User: What surface does this 64-residue minibinder cover on its target, a bacterial bleomycin resistance protein?

Target: MIVHQTCPVLRIEDAREALNFWCETAGFAKDWEHRFEPGFPLYVQVSRGGLVLHLSQHQGDAPPGGLVFVRLEGLAAFCTELQQAGLAVAIRDQDWGQEMELRDPFGNRIRFCETPPAG

Starting binder: MLTPEQRERLRRGSRYMVEAYAKAPNEEARAIIAYLSRRIFSEMGYTAEEVREEVIEEYRKYRQ

Computed backbone of the complex, before any changes:
């Protein structure tokens, strides 16, 4: 088995609100988008730092309230940036590492976790 | 049998699919566009054969 890419698919509702949150506020790049025709449900790929997500308005793609676990480095700087953008995020110290949960307007959650070195 | 209205909707959707496919930035995007488009056509009640035939015709027109 050869995997070419893994992209969590998250359910969104309002397209403008979704792009504003993920791209304008959270600093993700909009890689491409697709609608079957004008006015049809949006499907869009956004990415940041190797994290690639698909955001879909389609009823059949994902249920509301998705959860993604992401291991990364640079969590403190990322958290500061999001706070400066106005998001109510915080790092919580756990025995296994530092953790920050990002919630979008549609109930999707990304749990970012950074394990301390030699920890 | 498709009504004239159903046929025009199939033609227009197929044209949008061909254009989106041509403008896609990579093969992964093209695969998703094809998948979503075929799923929408199926939900509208078109057969895979009807879609394939129309997409081929619209692709020929697009390349002109």

Expert: It covers strands bearing the target's W32, H34 and Y43, and loops bearing F36, F40 and the acidic E37 and D61. The binder's second helix makes most of the contacts. Every structure and outcome here is a computed estimate, not a measurement.

User: The starting binder is the current lead. Does the variant with Y16->K and I33->E lose affinity?

Expert: Yes, predicted affinity falls sharply. Binder Y16 rests against target E37 and P38, and binder I33 against target H34. Charged replacements may spoil that packing, but the variant cannot be placed reliably, and neither substitution takes the blame alone.

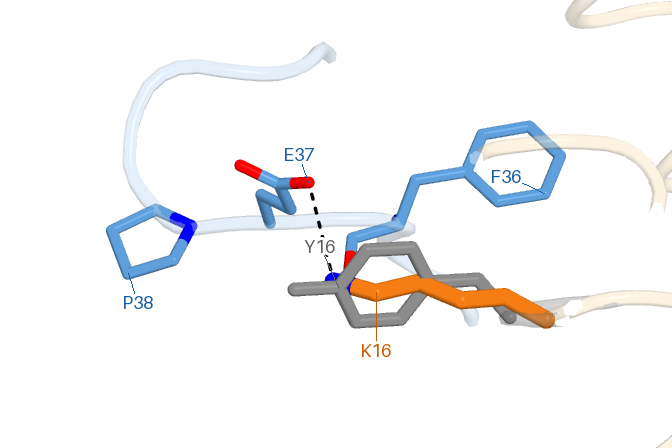
Y16->K beside target F36, E37 and P38, with the old side chain gray, the new one orange and target residues blue. Each close-up shows one of several predicted models, with close polar atoms joined by dashes; a bond that most other predictions lack is treated as absent in the text.

User: What are A29->W and I33->N likely to do to binding?

Expert: Likely diminish it. These second-helix residues meet target W32 and H34, respectively. Tryptophan may crowd the first contact and polar asparagine may weaken the second, though their new positions are uncertain.

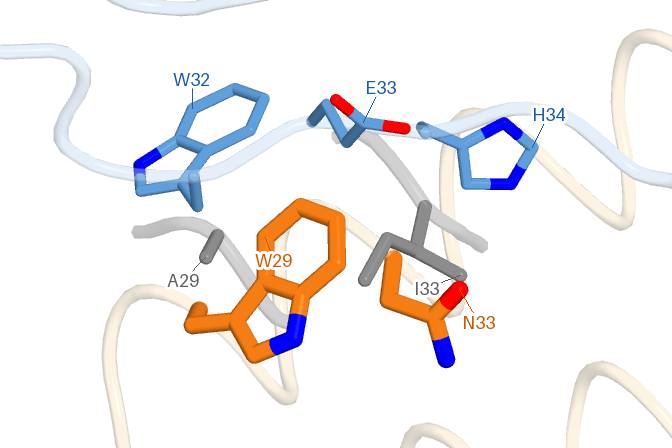
A29->W and I33->N with target W32, E33 and H34.

User: Does R39->V weaken or strengthen the binder's grip?

Expert: It weakens the predicted grip. Binder R39, on the second helix, forms a salt bridge with target D61. No dependable pose emerges, but short, uncharged valine cannot supply that pairing.

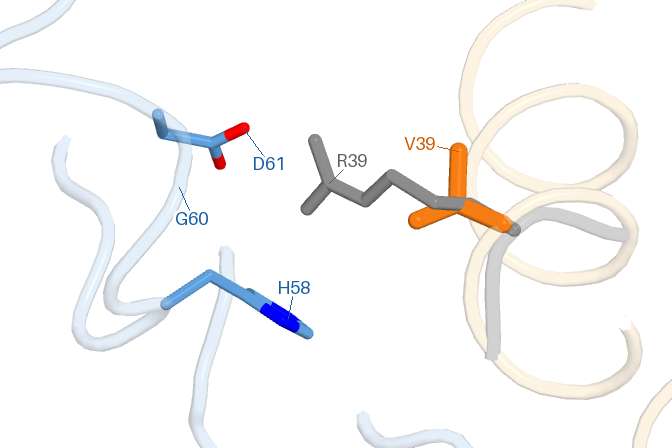
R39->V, overlaid on the earlier design's pose, with target H58, G60 and D61.

User: True or false: the R12->F variant binds less tightly than the current lead.

Expert: True, as modelled. Binder R12 reaches from the first helix to form a salt bridge with target E37. Wherever the phenylalanine settles, it offers that carboxylate no positive charge.

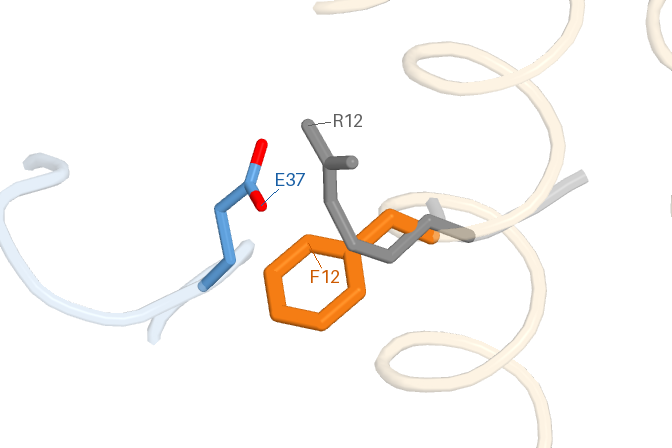
R12->F with target E37.

User: Do I33->L and I40->L cost us anything in binding?

Expert: Yes, predicted binding drops. Binder I33 touches target H34, while binder I40 nestles among target F36, F40 and H58. Leucine is similarly hydrophobic but branches differently, so shape may matter at either site. The new contacts are unresolved.

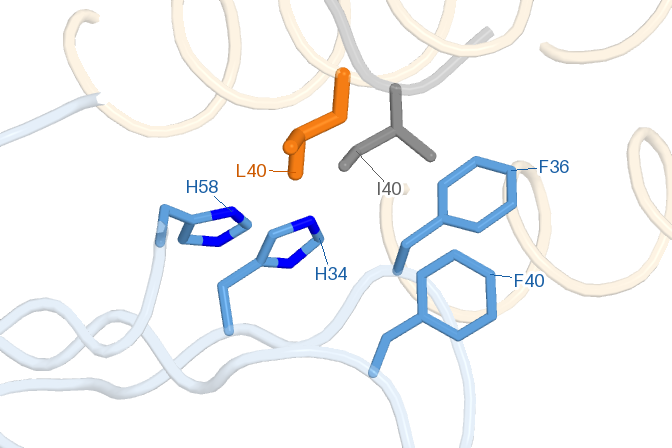
I40->L with target H34, F36, F40 and H58.

User: Does the R9->I variant lose affinity?

Expert: Yes, it is predicted to. Binder R9, on the first helix, only grazes target E37, and the variant has no trustworthy pose, so the contacts do not explain the loss.

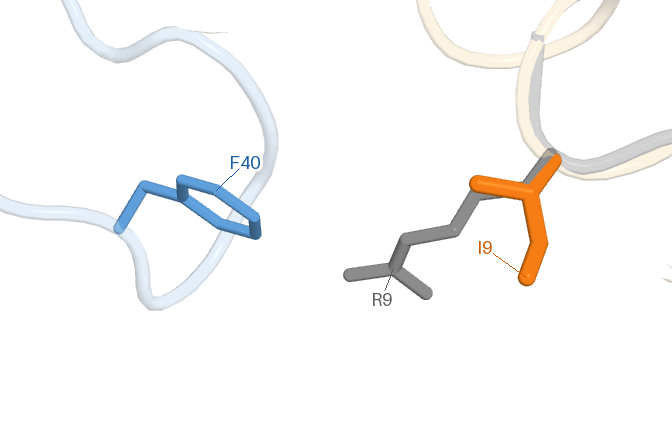
R9->I, overlaid on the earlier design's pose, with target F40.

User: What's R12->G likely to do to binding?

Expert: Likely reduce it. The geometry is uncertain, but glycine, like phenylalanine, cannot form the salt bridge to target E37. Two such different replacements faring worse suggests that the charge matters. Glycine may also loosen the helix.

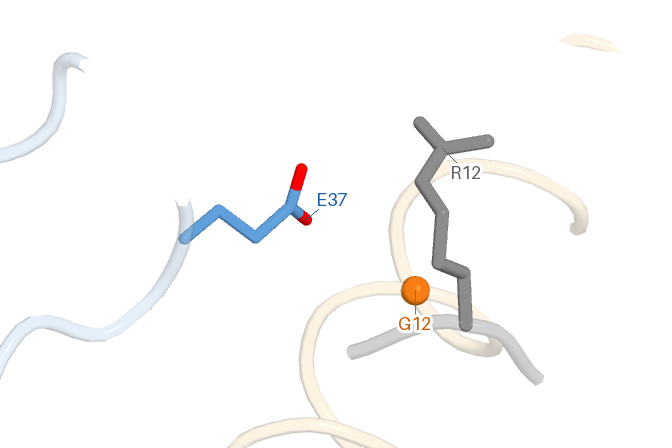
R12->G with target E37.

User: Does L36->E weaken or strengthen the grip?

Expert: It is expected to weaken it. Binder L36 lies midway along the second helix, against target H34 and Y43. Burying a charge between those rings is plausibly costly, although the glutamate cannot be located with confidence.

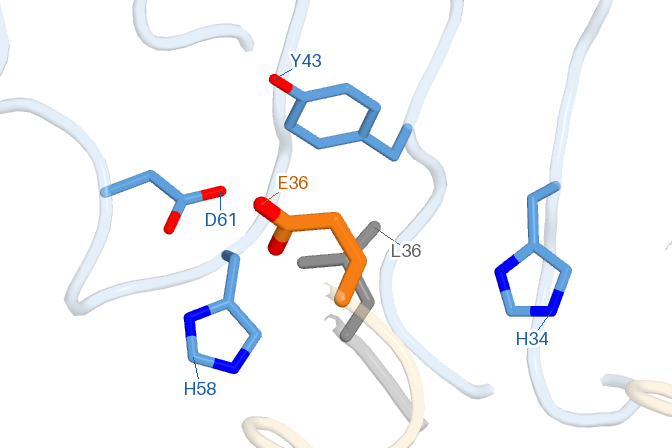
L36->E with target H34, Y43, H58 and D61.

User: True or false: with R9->E and F41->Y, the variant binds less tightly than the current lead.

Expert: False; predicted binding is roughly equal, and neither substitution is kept. Binder Y41 leans on target F36 as phenylalanine does. Binder position 9 still just brushes target E37 despite the reversed charge, so lost charge is a poor explanation for the R9->I result.

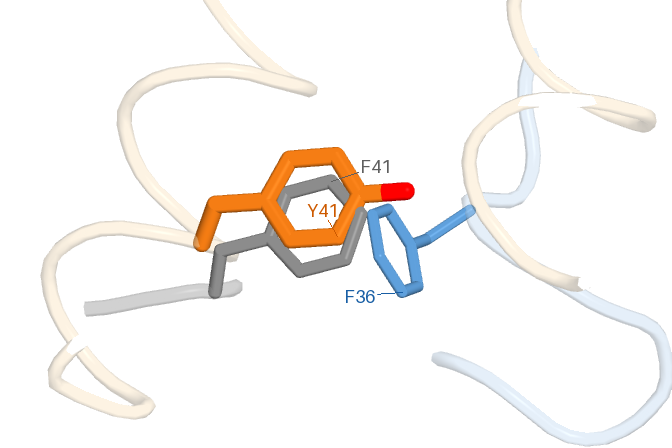
F41->Y with target F36.

User: Do A29->E and F41->L cost us anything?

Expert: Yes, computed binding declines. Binder A29 sits against target W32, and binder F41 against target F36. A larger, charged residue may suit the tryptophan poorly, but this trial gives no clear pose and does not separate the substitutions.

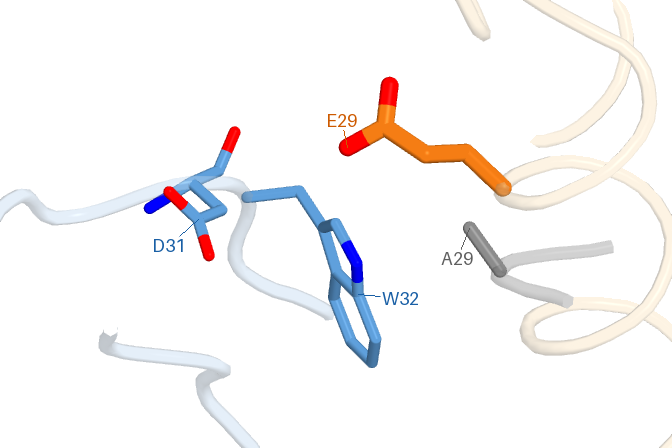
A29->E with target D31 and W32.

User: Does the I32->V variant lose affinity?

Expert: No, it gains predicted affinity and becomes the current lead. Binder I32 contacts target W32, Y43 and H54. Valine, one carbon smaller, keeps the first two and gives up the histidine. It may fit more comfortably, though no added contact accounts for the gain.

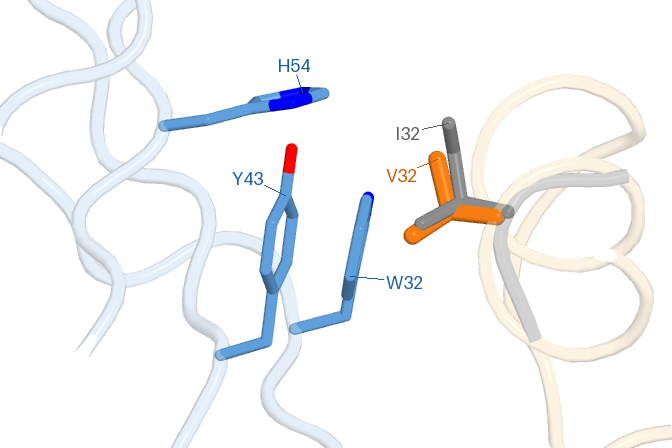
I32->V with target W32, Y43 and H54.

User: With V32 in place, what are Y16->W and L36->I likely to do?

Expert: Likely diminish binding greatly. Binder Y16 lies along target E37 and P38, and binder L36 along target H34 and Y43. The new arrangement is unclear, but both substitutions preserve chemical class, which points to a shape mismatch at one or both sites.

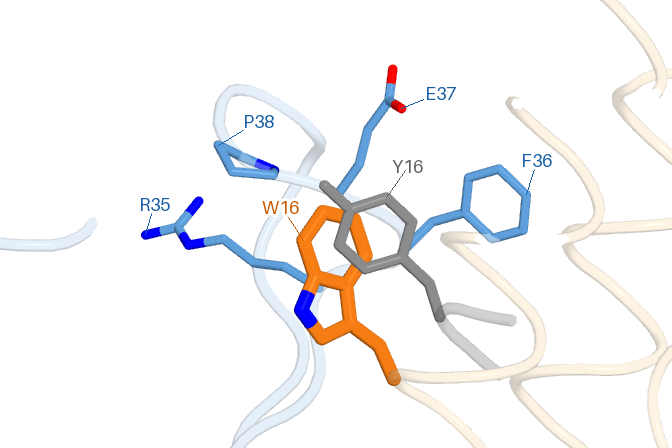
Y16->W with target R35, F36, E37 and P38.

User: Do L36->T and F41->M weaken or strengthen the grip?

Expert: They weaken it, by prediction. Smaller, more polar threonine may cover target H34 and Y43 less well than leucine, while flexible methionine replaces the ring facing target F36. Without a firm pose, either could be responsible.

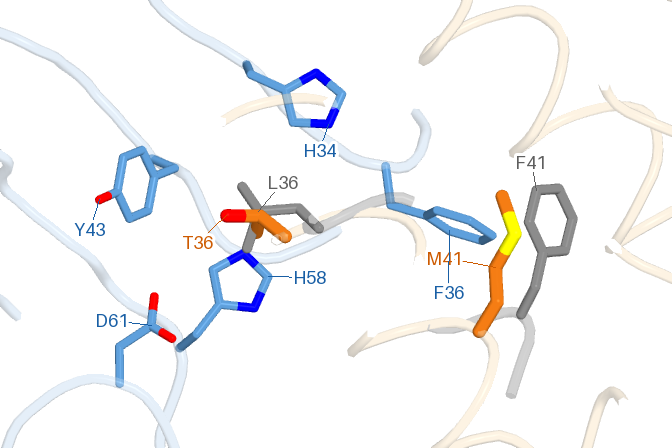
L36->T and F41->M with target H34, F36, Y43, H58 and D61.

User: True or false: the variant with E28->T and F41->L binds less tightly than the current lead.

Expert: False; it is predicted to bind far more tightly, and both substitutions carry forward. Early in the second helix, binder E28 simply rests on target Q5, whereas T28 hydrogen-bonds to it. Binder L41 retains the contact with target F36.

Elsewhere, binder R9 gains a salt bridge with target E37, binder L36 reaches target H58, and binder R39 hydrogen-bonds to the backbone of target G60. Binder M44 loses touch with target F36. The interface appears to resettle, and neither substitution earns the credit alone. F41->L also appears in the losing trial with A29->E, so the accompanying changes matter.

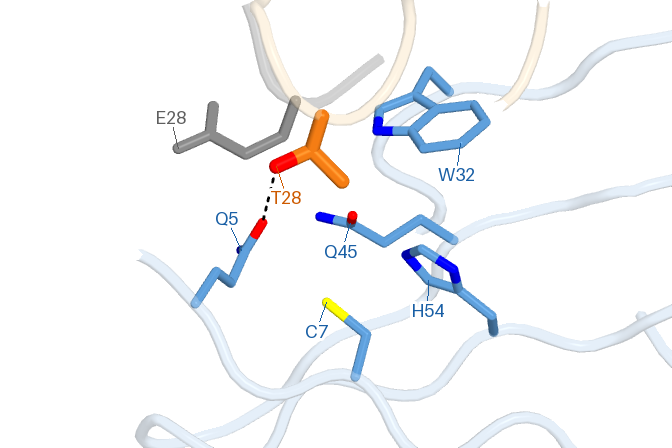
E28->T with target Q5, C7, W32, Q45 and H54.

User: Do A29->T and R39->K cost us anything?

Expert: Yes, a great deal of predicted binding. Binder R39 engages both target G60 and D61. Lysine keeps the charge but lacks arginine's broad hydrogen-bonding group, and threonine may crowd target W32 where alanine fits. Both are inferences, since the variant's placement is unreliable.

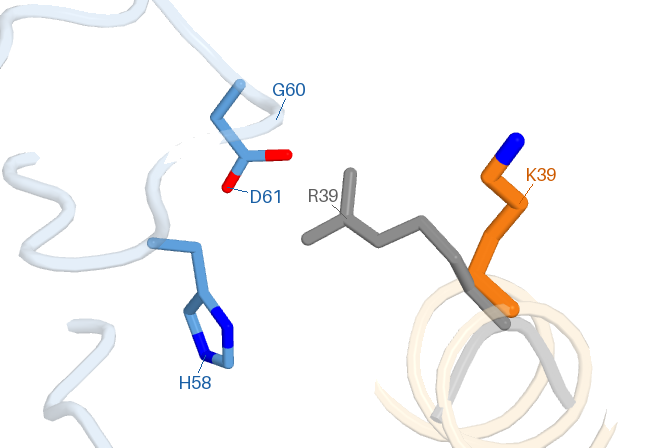
R39->K, overlaid on the earlier design's pose, with target H58, G60 and D61.

User: Does the variant with S14->A and I56->M lose affinity?

Expert: No, modelled affinity rises, and both join the current lead. These positions, on the binder's first and third helices, make no consistent target contact before or after, so the contacts leave the gain unexplained. Alanine favors helices, and either substitution might steady the fold.

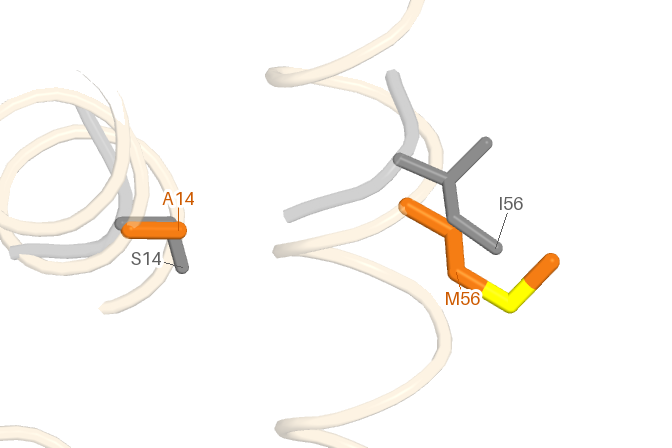
S14->A and I56->M, with no target residue near enough to draw.

User: What's R38->F likely to do to binding?

Expert: Likely lessen it. Neither side chain at this second-helix position holds onto the target. Binder Y35 and R39 gain hydrogen bonds to target D61 and H58, respectively, which does not explain a decline. Exposing a hydrophobic ring to water might.

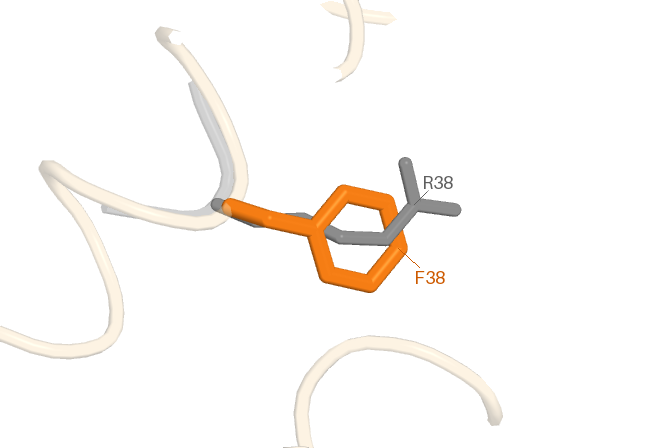
R38->F, with no target residue near enough to draw.

User: Which design is best overall?

Expert: The one carrying S14->A, E28->T, I32->V, F41->L and I56->M. It is predicted to bind far better than the start, with a confidently modelled interface.

Final binder: MLTPEQRERLRRGARYMVEAYAKAPNETARAVIAYLSRRILSEMGYTAEEVREEVMEEYRKYRQ

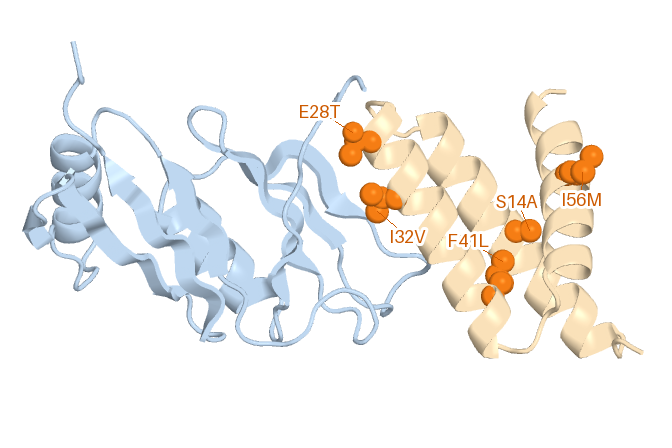
The final complex, with the target pale blue, the binder pale orange and side chains that differ from the start as orange spheres.

User: What does this target want from a binder?

Expert: The predictions favor a closely fitted hydrophobic face on the binder's second helix. Compact A29 and V32, with the loop residue P25, cover target W32. Binder I33 meets target H34, binder L36 meets target Y43 and H58, and binder I40, L41 and M44 between them cover target F36 and F40.

Around that face, they favor binder arginines at 12 and 39, paired with target E37 and D61, with binder R9 also joining the glutamate. The best design adds a hydrogen bond from its T28 to target Q5 and keeps its aromatic Y16 against target E37 and P38.

They argue against removing the arginines at 12 or 39, putting a negative charge at binder position 36, or placing phenylalanine at 38. Paired substitutions also caution, less directly, against enlarging binder A29, making I33 polar, or assuming that a similar side chain fits equally well at 16, 33, 36 or 40.